The starting design is a 120-residue nanobody modelled against a toxin from the Terrabacteria group, or possibly one domain of it. Its three binding loops, CDR1 to CDR3, and part of its framework all rest on the target. Nothing here is measured: the structures are predicted, and every effect on binding is judged from how the prediction rates the interface.

Target sequence: MPFGDVVVDPRVSKRHPDVSEHSVHVAWSNVVRFMPREGTDPLRYVAVGYDERGRLLEMVAVLDESDRWHVFHAMKATPKVLHELMLL

Starting nanobody: QLQLVESGGGLVQPGGSLRLSCEASGFIFSLLFEAWYRQAPGKQRELVAFITDDGETNYADSVKGRFTISRDNAKNTVYLQMNSLRPEDTAIYYCAKAYLNSSGRPKIYWGKGTPVTVSS

Folding the sequences together gives this model.
Amino acid sequence: MPFGDVVVDPRVSKRHPDVSEHSVHVAWSNVVRFMPREGTDPLRYVAVGYDERGRLLEMVAVLDESDRWHVFHAMKATPKVLHELMLL
Amino acid sequence: QLQLVESGGGLVQPGGSLRLSCEASGFIFSLLFEAWYRQAPGKQRELVAFITDDGETNYADSVKGRFTISRDNAKNTVYLQMNSLRPEDTAIYYCAKAYLNSSGRPKIYWGKGTPVTVSS
């Protein structure tokens, strides 16, 4: 599987039609910052990365039982998430 | 290939202190963060503390003021100083390192864990 360690939840493109599954796969392969999000259960991880169009996407994922990243949130990075990732 | 070895766990009375160490061997190309997690019996693994590649630290609310994460780059070792220990701190403690692999994707390497028991 070319993207076998990442599963993109269909809700991403439904909620953010300008962010395709392909954009998420590319951004997940160009990660700039990646941190755990404290106090979440299951534990969530927040990342930013550049997609195929050069946009910086924020992404939120969990590790599933198969050790694959399940990305259930992705959109153009917001100041709130950039601050969380200590990039602002 | 990266290997992580925790040490410093054990049995300690409430109010006591322990210092956990996590020594890494092998090369890490693009470090993202280093962290300590813990897992008590019957519970999900939870984040305790992390330190970023540029040295910023963060702590779970339940350990703030009692635990300190630190790094010694010369020894390739991350520490967790645990003070004022409580019975609810009893768990297996795991160190972890997050890094970017050669394809620019995040990976997490986990240690095997070191048990900590806080009991009278």
């Amino acid at each position: 599987m070319p993207f076998g360690d990442v599963v993109v939840d269909p809700r991403v493109s439904k909620r953010h039609p300008d962010v395709s599954e392909h954009s998420v796969h590319v951004a997940w392969s160009n990660v700039v910052r990646f941190m755990p999000r404290e106090g979440t259960d299951p534990l969530r991880y927040v990342a930013v990365g550049y997609d195929e169009r050069g946009r910086l996407l924020e992404m939120v994922a969990v590790l599933d039982e198969s050790d694959r990243w399940h990305v259930f949130h992705a959109m153009k990075a917001t100041p709130k998430v950039l601050h969380e990732l200590m990039l602002l | 290939q990266l290997q992580l070895v925790e040490s410093g766990g054990g049995l300690v009375q409430p109010g006591g202190s322990l210092r956990l160490s996590c020594e890494a061997s092998g090369f890490i190309f693009s470090l993202l963060f280093e962290a300590w997690y813990r897992q008590a019996p019957g519970k999900q693994r939870e984040l305790v503390a992390f330190i970023t590649d540029d040295g910023e630290t963060n702590y779970a609310d339940s350990v703030k003021g009692r635990f300190t994460i630190s790094r010694d780059n010369a020894k390739n070792t991350v520490y967790l100083q645990m003070n004022s220990l409580r019975p609810e701190d009893t768990a297996i403690y795991y160190c972890a390192k997050a890094y970017l692999n050669s394809s620019g994707r995040p990976k997490i390497y986990w240690g095997k864990g070191t048990p900590v028991t806080v009991s009278s």

Numbering is sequential along each chain and follows no antibody scheme. At the centre, the binder's Leu32, Phe33, Phe50, Thr52 and Ala98 cover a target strand carrying Phe34, Met35 and Pro36, while its Asp53 and Asp54 pair with the strand's Arg33. CDR3 extends to the target helix bearing Trp28 and Ser29, and the framework meets the target loop around Leu43. This design is the first template, the best design so far on which each replacement is made.

The first variant has leucine in place of Pro106, a CDR3 residue that nestles against the target's Trp28, Val31 and Phe34 and hydrogen-bonds through its backbone to Trp69. Predicted affinity decreases sharply. The nanobody adopts a different pose, with the leucine on target Leu82. Proline's compact ring probably both fits the aromatic cluster and holds the loop in shape.

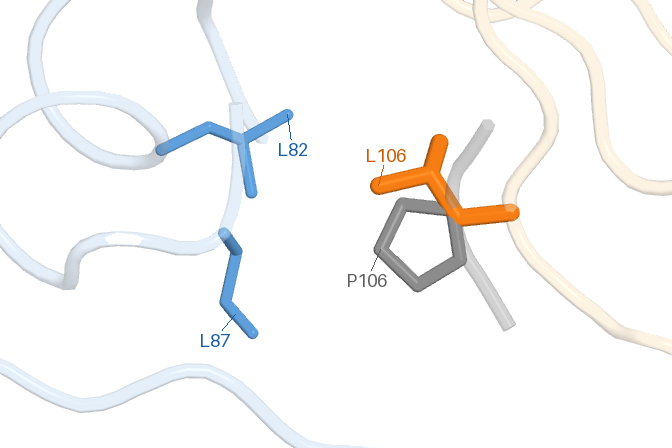
Leucine (orange) in place of Pro106 (gray), with target Leu82 and Leu87 (blue) and the template laid onto the variant's pose. Only one of the repeated predictions is pictured each time, with dashes for its possible hydrogen bonds; a bond that most other predictions lack is treated as absent in the text.

Next comes glutamate in place of Asn58, a CDR2 residue that only grazes target Glu38. This is predicted to destabilize the complex. The pose changes, leaving the glutamate in faint contact with target Lys80. Repulsion from Glu38 in the original pose is a plausible cause.

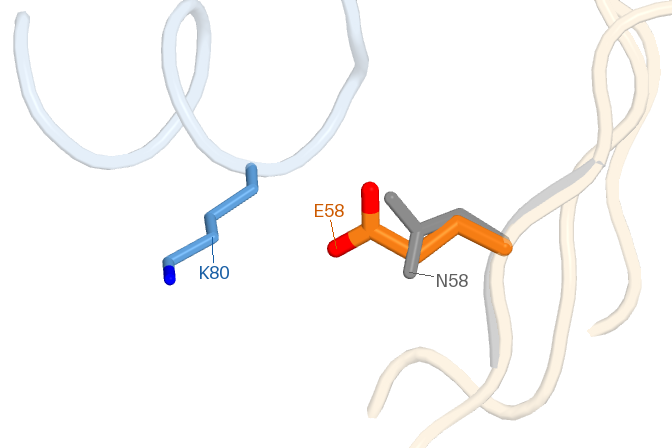
Glutamate in place of Asn58, with target Lys80 and the template overlaid on the variant's pose.

Isoleucine in place of Thr52 alters a CDR2 residue lying against target Met35. The modelled interface improves greatly, and this variant becomes the template. Ile52 touches both Met35 and Met86 of the target. In the framework, Gln44 gains contact with target Asp41 and Trp110 with target Leu43, while Tyr37 loses its hydrogen bond to target Tyr45 and Leu47 leaves Leu43. A nonpolar side chain likely suits the methionines better than threonine's hydroxyl does.

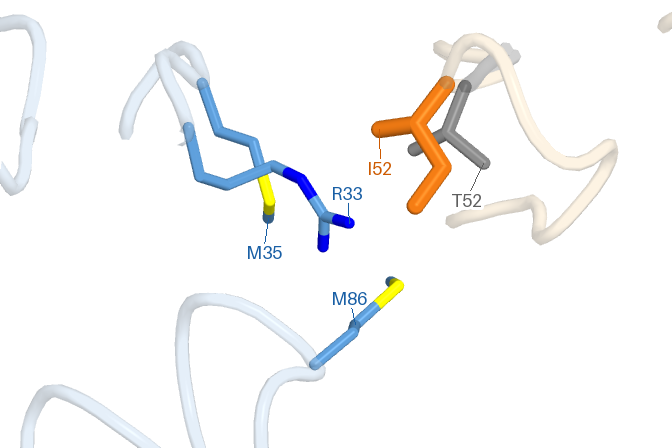
Isoleucine in place of Thr52, with target Arg33, Met35 and Met86.

In CDR3, leucine goes in place of Ile108, which in this template touches the target's Phe34, Tyr45 and Trp69. The replacement is predicted to strengthen binding and is carried forward alongside Ile52. Leu108 keeps Tyr45 and Trp69 but gives up Phe34. The contacts do not explain the gain, though leucine's different branching may fit more easily against the rings.

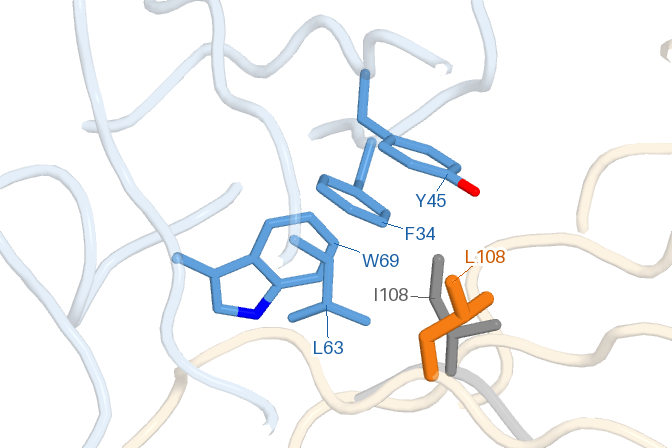
Leucine in place of Ile108, with target Phe34, Tyr45, Leu63 and Trp69.

Tyrosine in place of Phe33 adds a hydroxyl to the CDR1 ring that sits on the target's Phe34, Met35, Pro36 and Tyr45. The variant is far inferior by the score. The ring keeps its partners, but the binder's Phe50, Leu108 and Trp110 lose target Pro36, Trp69 and Leu43, respectively, while contacts form elsewhere with target Arg33 and Val6. The hydroxyl may be hard to accommodate in this largely nonpolar centre, disturbing the packing around it.

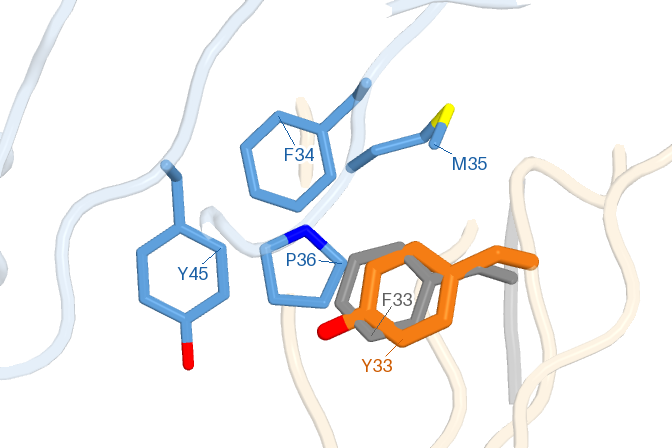
Tyrosine in place of Phe33, with target Phe34, Met35, Pro36 and Tyr45.

Alanine in place of Pro106 offers a smaller side chain to the target's Trp28, Val31 and Phe34. The modelled interface deteriorates severely, and the nanobody cannot be placed with confidence. Small size alone apparently cannot substitute for proline's ring and its restraint on the backbone.

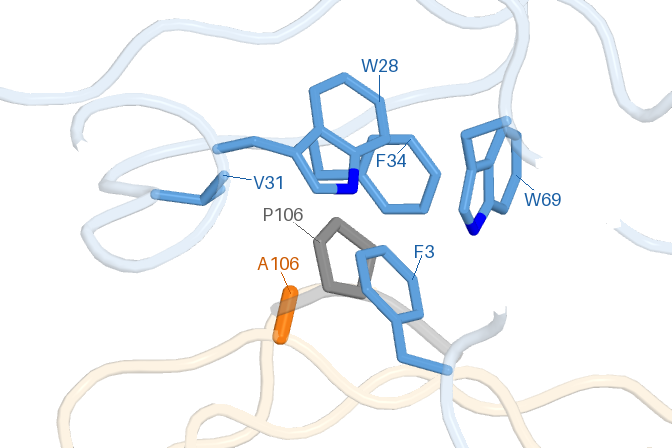
Alanine in place of Pro106, with target Phe3, Trp28, Val31, Phe34 and Trp69.

With isoleucine in place of Pro106, the same target cluster meets a branched hydrophobic residue. This is predicted to weaken binding greatly. The nanobody shifts to another pose, where Ile106 lies on target Leu56 and Leu82. The position seems to depend on proline's geometry more than on hydrophobicity.

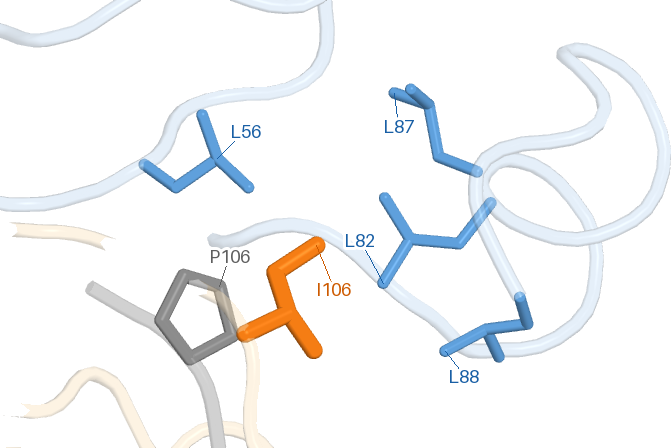
Isoleucine in place of Pro106, with target Leu56, Leu82, Leu87 and Leu88 and the template overlaid on the variant's pose.

Alanine in place of Ile52 trims the side chain touching target Met35 and Met86. Predicted affinity is about the same, and the template keeps isoleucine. Ala52 only brushes target Arg33 and Met35, while the binder's Asp53 regains a salt bridge to Arg33. That bridge may offset the lost packing, or the earlier gain may owe more to removing threonine's hydroxyl than to adding bulk.

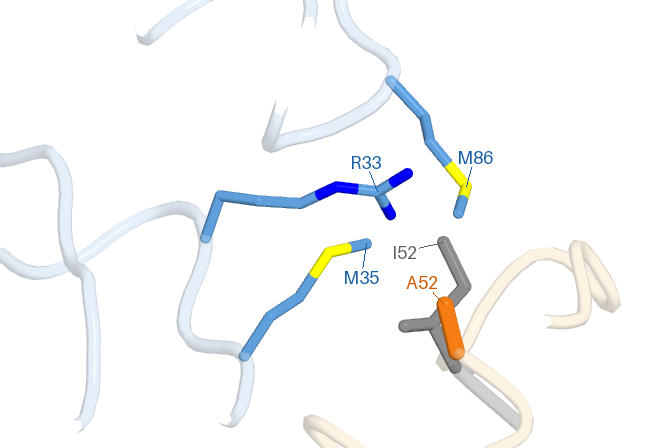
Alanine in place of Ile52, with target Arg33, Met35 and Met86.

In CDR1, tryptophan goes in place of Leu32, which leans on target Phe34. The replacement is predicted to destabilize the complex markedly. Trp32 finds no steady partner, the binder's Leu100 and Gly104 both lose target Val31, and its Gln44 loses target Asp41. The indole is probably too large for the space leucine fills.

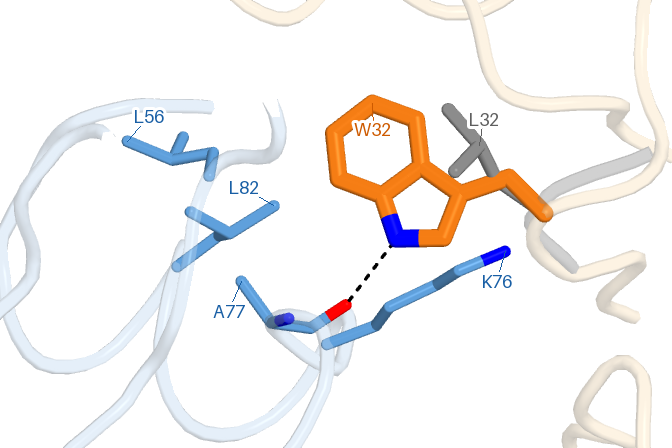
Tryptophan in place of Leu32, with target Leu56, Lys76, Ala77 and Leu82 and the template overlaid on the variant's pose.

Isoleucine in place of Thr57 changes a CDR2 residue that just reaches target Met86. The variant is level with the template by the score and is not kept. Ile57 remains marginal, which probably explains the indifference, although elsewhere the binder's Arg105 picks up target Phe3.

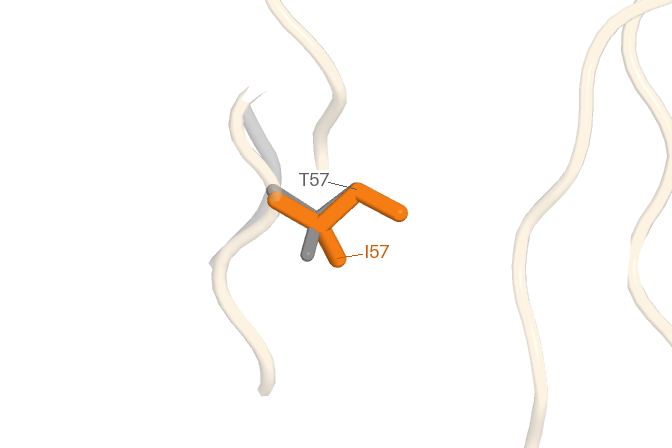
Isoleucine in place of Thr57, with no target residue near enough to draw.

Glutamate in place of Asp54 lengthens the CDR2 side chain that forms a salt bridge with target Arg33. Predicted affinity hardly moves, so aspartate stays. The bridge persists, suggesting that the flexible arginine can meet an acid of either length.

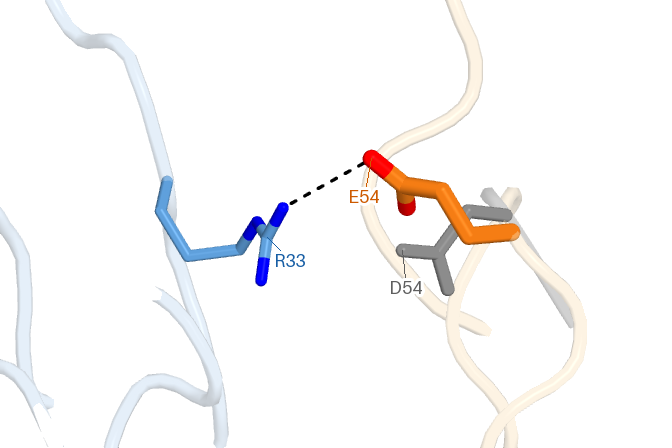
Glutamate in place of Asp54, with target Arg33.

Another variant has tyrosine in place of Arg105, a CDR3 residue that pairs with the target's Asp5, lies along its Trp28 and Ser29, and hydrogen-bonds to that serine. Predicted affinity decreases. Tyrosine preserves the packing but neither polar interaction, and the binder's Leu100 and Gly104 lose target Val31. Arginine's charged tip likely helps anchor this stretch of the loop.

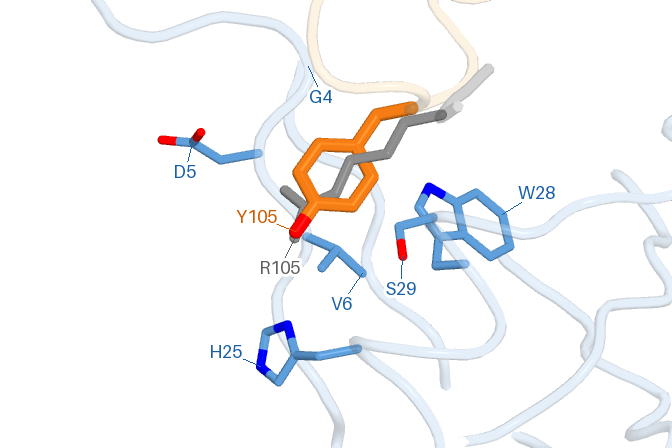
Tyrosine in place of Arg105, with target Gly4, Asp5, Val6, His25, Trp28 and Ser29.

Valine in place of Thr57 swaps a hydroxyl for a methyl at the fringe of target Met86. The modelled interface is essentially unchanged, and the template stands. Valine makes the same glancing contact, so polarity here appears to matter little.

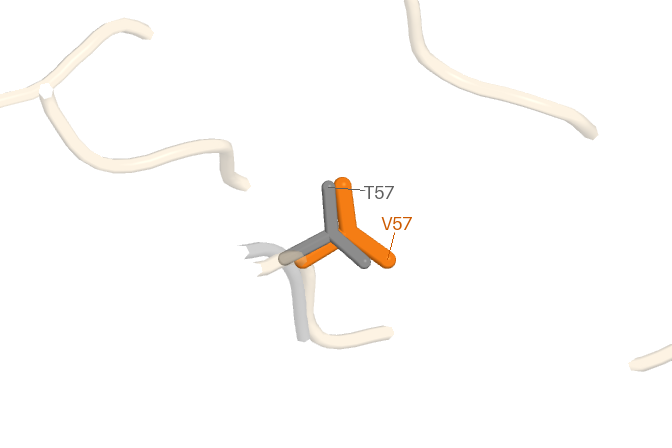
Valine in place of Thr57, with no target residue close enough to show.

Isoleucine in place of Gly104 adds a side chain where the CDR3 backbone hydrogen-bonds to the backbone of target Val31. This is predicted to weaken binding. That bond disappears, as does the contact between binder Leu100 and Val31. Ile104 merely skims the target's Trp28, Ser29 and Asn30, while binder Arg105 gains a hydrogen bond to the backbone of target His25. Glycine may allow a turn or close approach that a branched residue cannot.

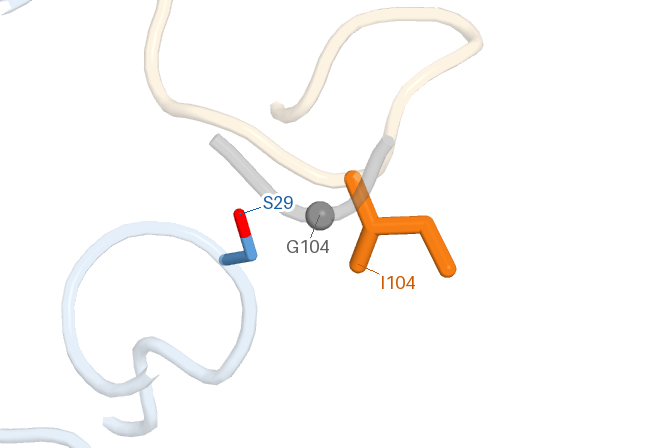
Isoleucine in place of Gly104, with target Ser29.

Arginine in place of Leu32 brings a charge to the contact with target Phe34. By the score, the variant is greatly inferior, and no reliable pose emerges. Taken with the tryptophan result, this suggests a site suited to a nonpolar side chain of moderate size.

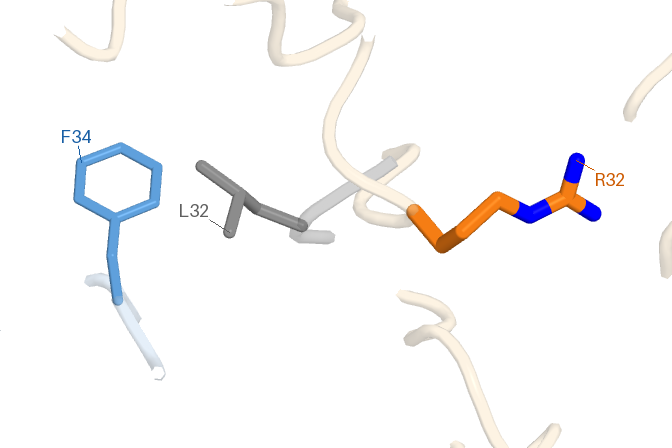
Arginine in place of Leu32, with target Phe34.

Glutamine in place of Asp53 neutralizes a CDR2 residue that, in this template, only lightly touches target Arg33. Predicted affinity stays much the same, and the replacement is not adopted. Gln53 grazes target Val32 and Arg33. The charge may be dispensable because the binder's Asp54 already pairs with that arginine.

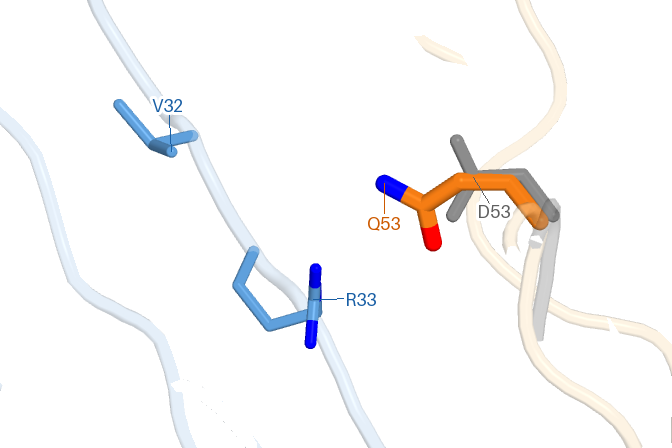
Glutamine in place of Asp53, with target Val32 and Arg33.

The best design of the series has isoleucine in place of Thr52 and leucine in place of Ile108. It is far superior to the starting design by the score, and its interface is predicted with confidence.

Final nanobody: QLQLVESGGGLVQPGGSLRLSCEASGFIFSLLFEAWYRQAPGKQRELVAFIIDDGETNYADSVKGRFTISRDNAKNTVYLQMNSLRPEDTAIYYCAKAYLNSSGRPKLYWGKGTPVTVSS

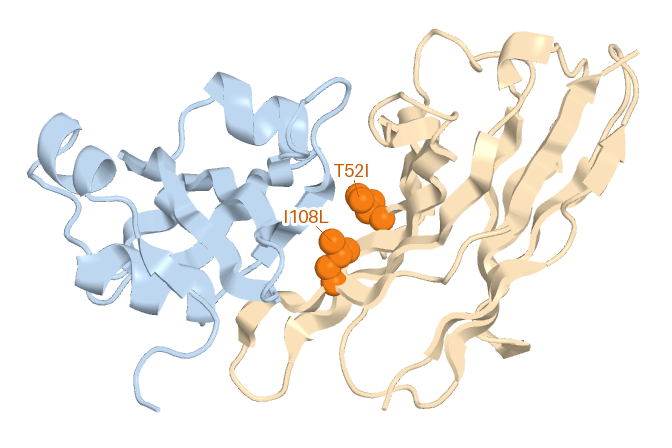
The whole final complex, with the target pale blue, the binder pale orange, and the Ile52 and Leu108 side chains as orange spheres.

Against this target, the predictions favor a closely fitted nonpolar cover for the strand from Phe34 to Pro36, with a medium aliphatic residue at binder position 32 and phenylalanine at 33. Beside the target's methionines, they prefer isoleucine to threonine at position 52, and alanine does about as well as isoleucine. In CDR3 they favor Gly104 for the backbone bond to target Val31, Arg105 for target Asp5 and Ser29, Pro106 against target Trp28 and Phe34, and Leu108 on target Tyr45 and Trp69. Either acid serves at binder position 54 opposite target Arg33, and positions 53 and 57 tolerate the replacements tried. The changes to avoid in the binder, by these predictions, are a bulky ring or positive charge at 32, a hydroxyl on the ring at 33, an acid at 58 near target Glu38, a branched side chain at 104, and the loss of Arg105 or Pro106.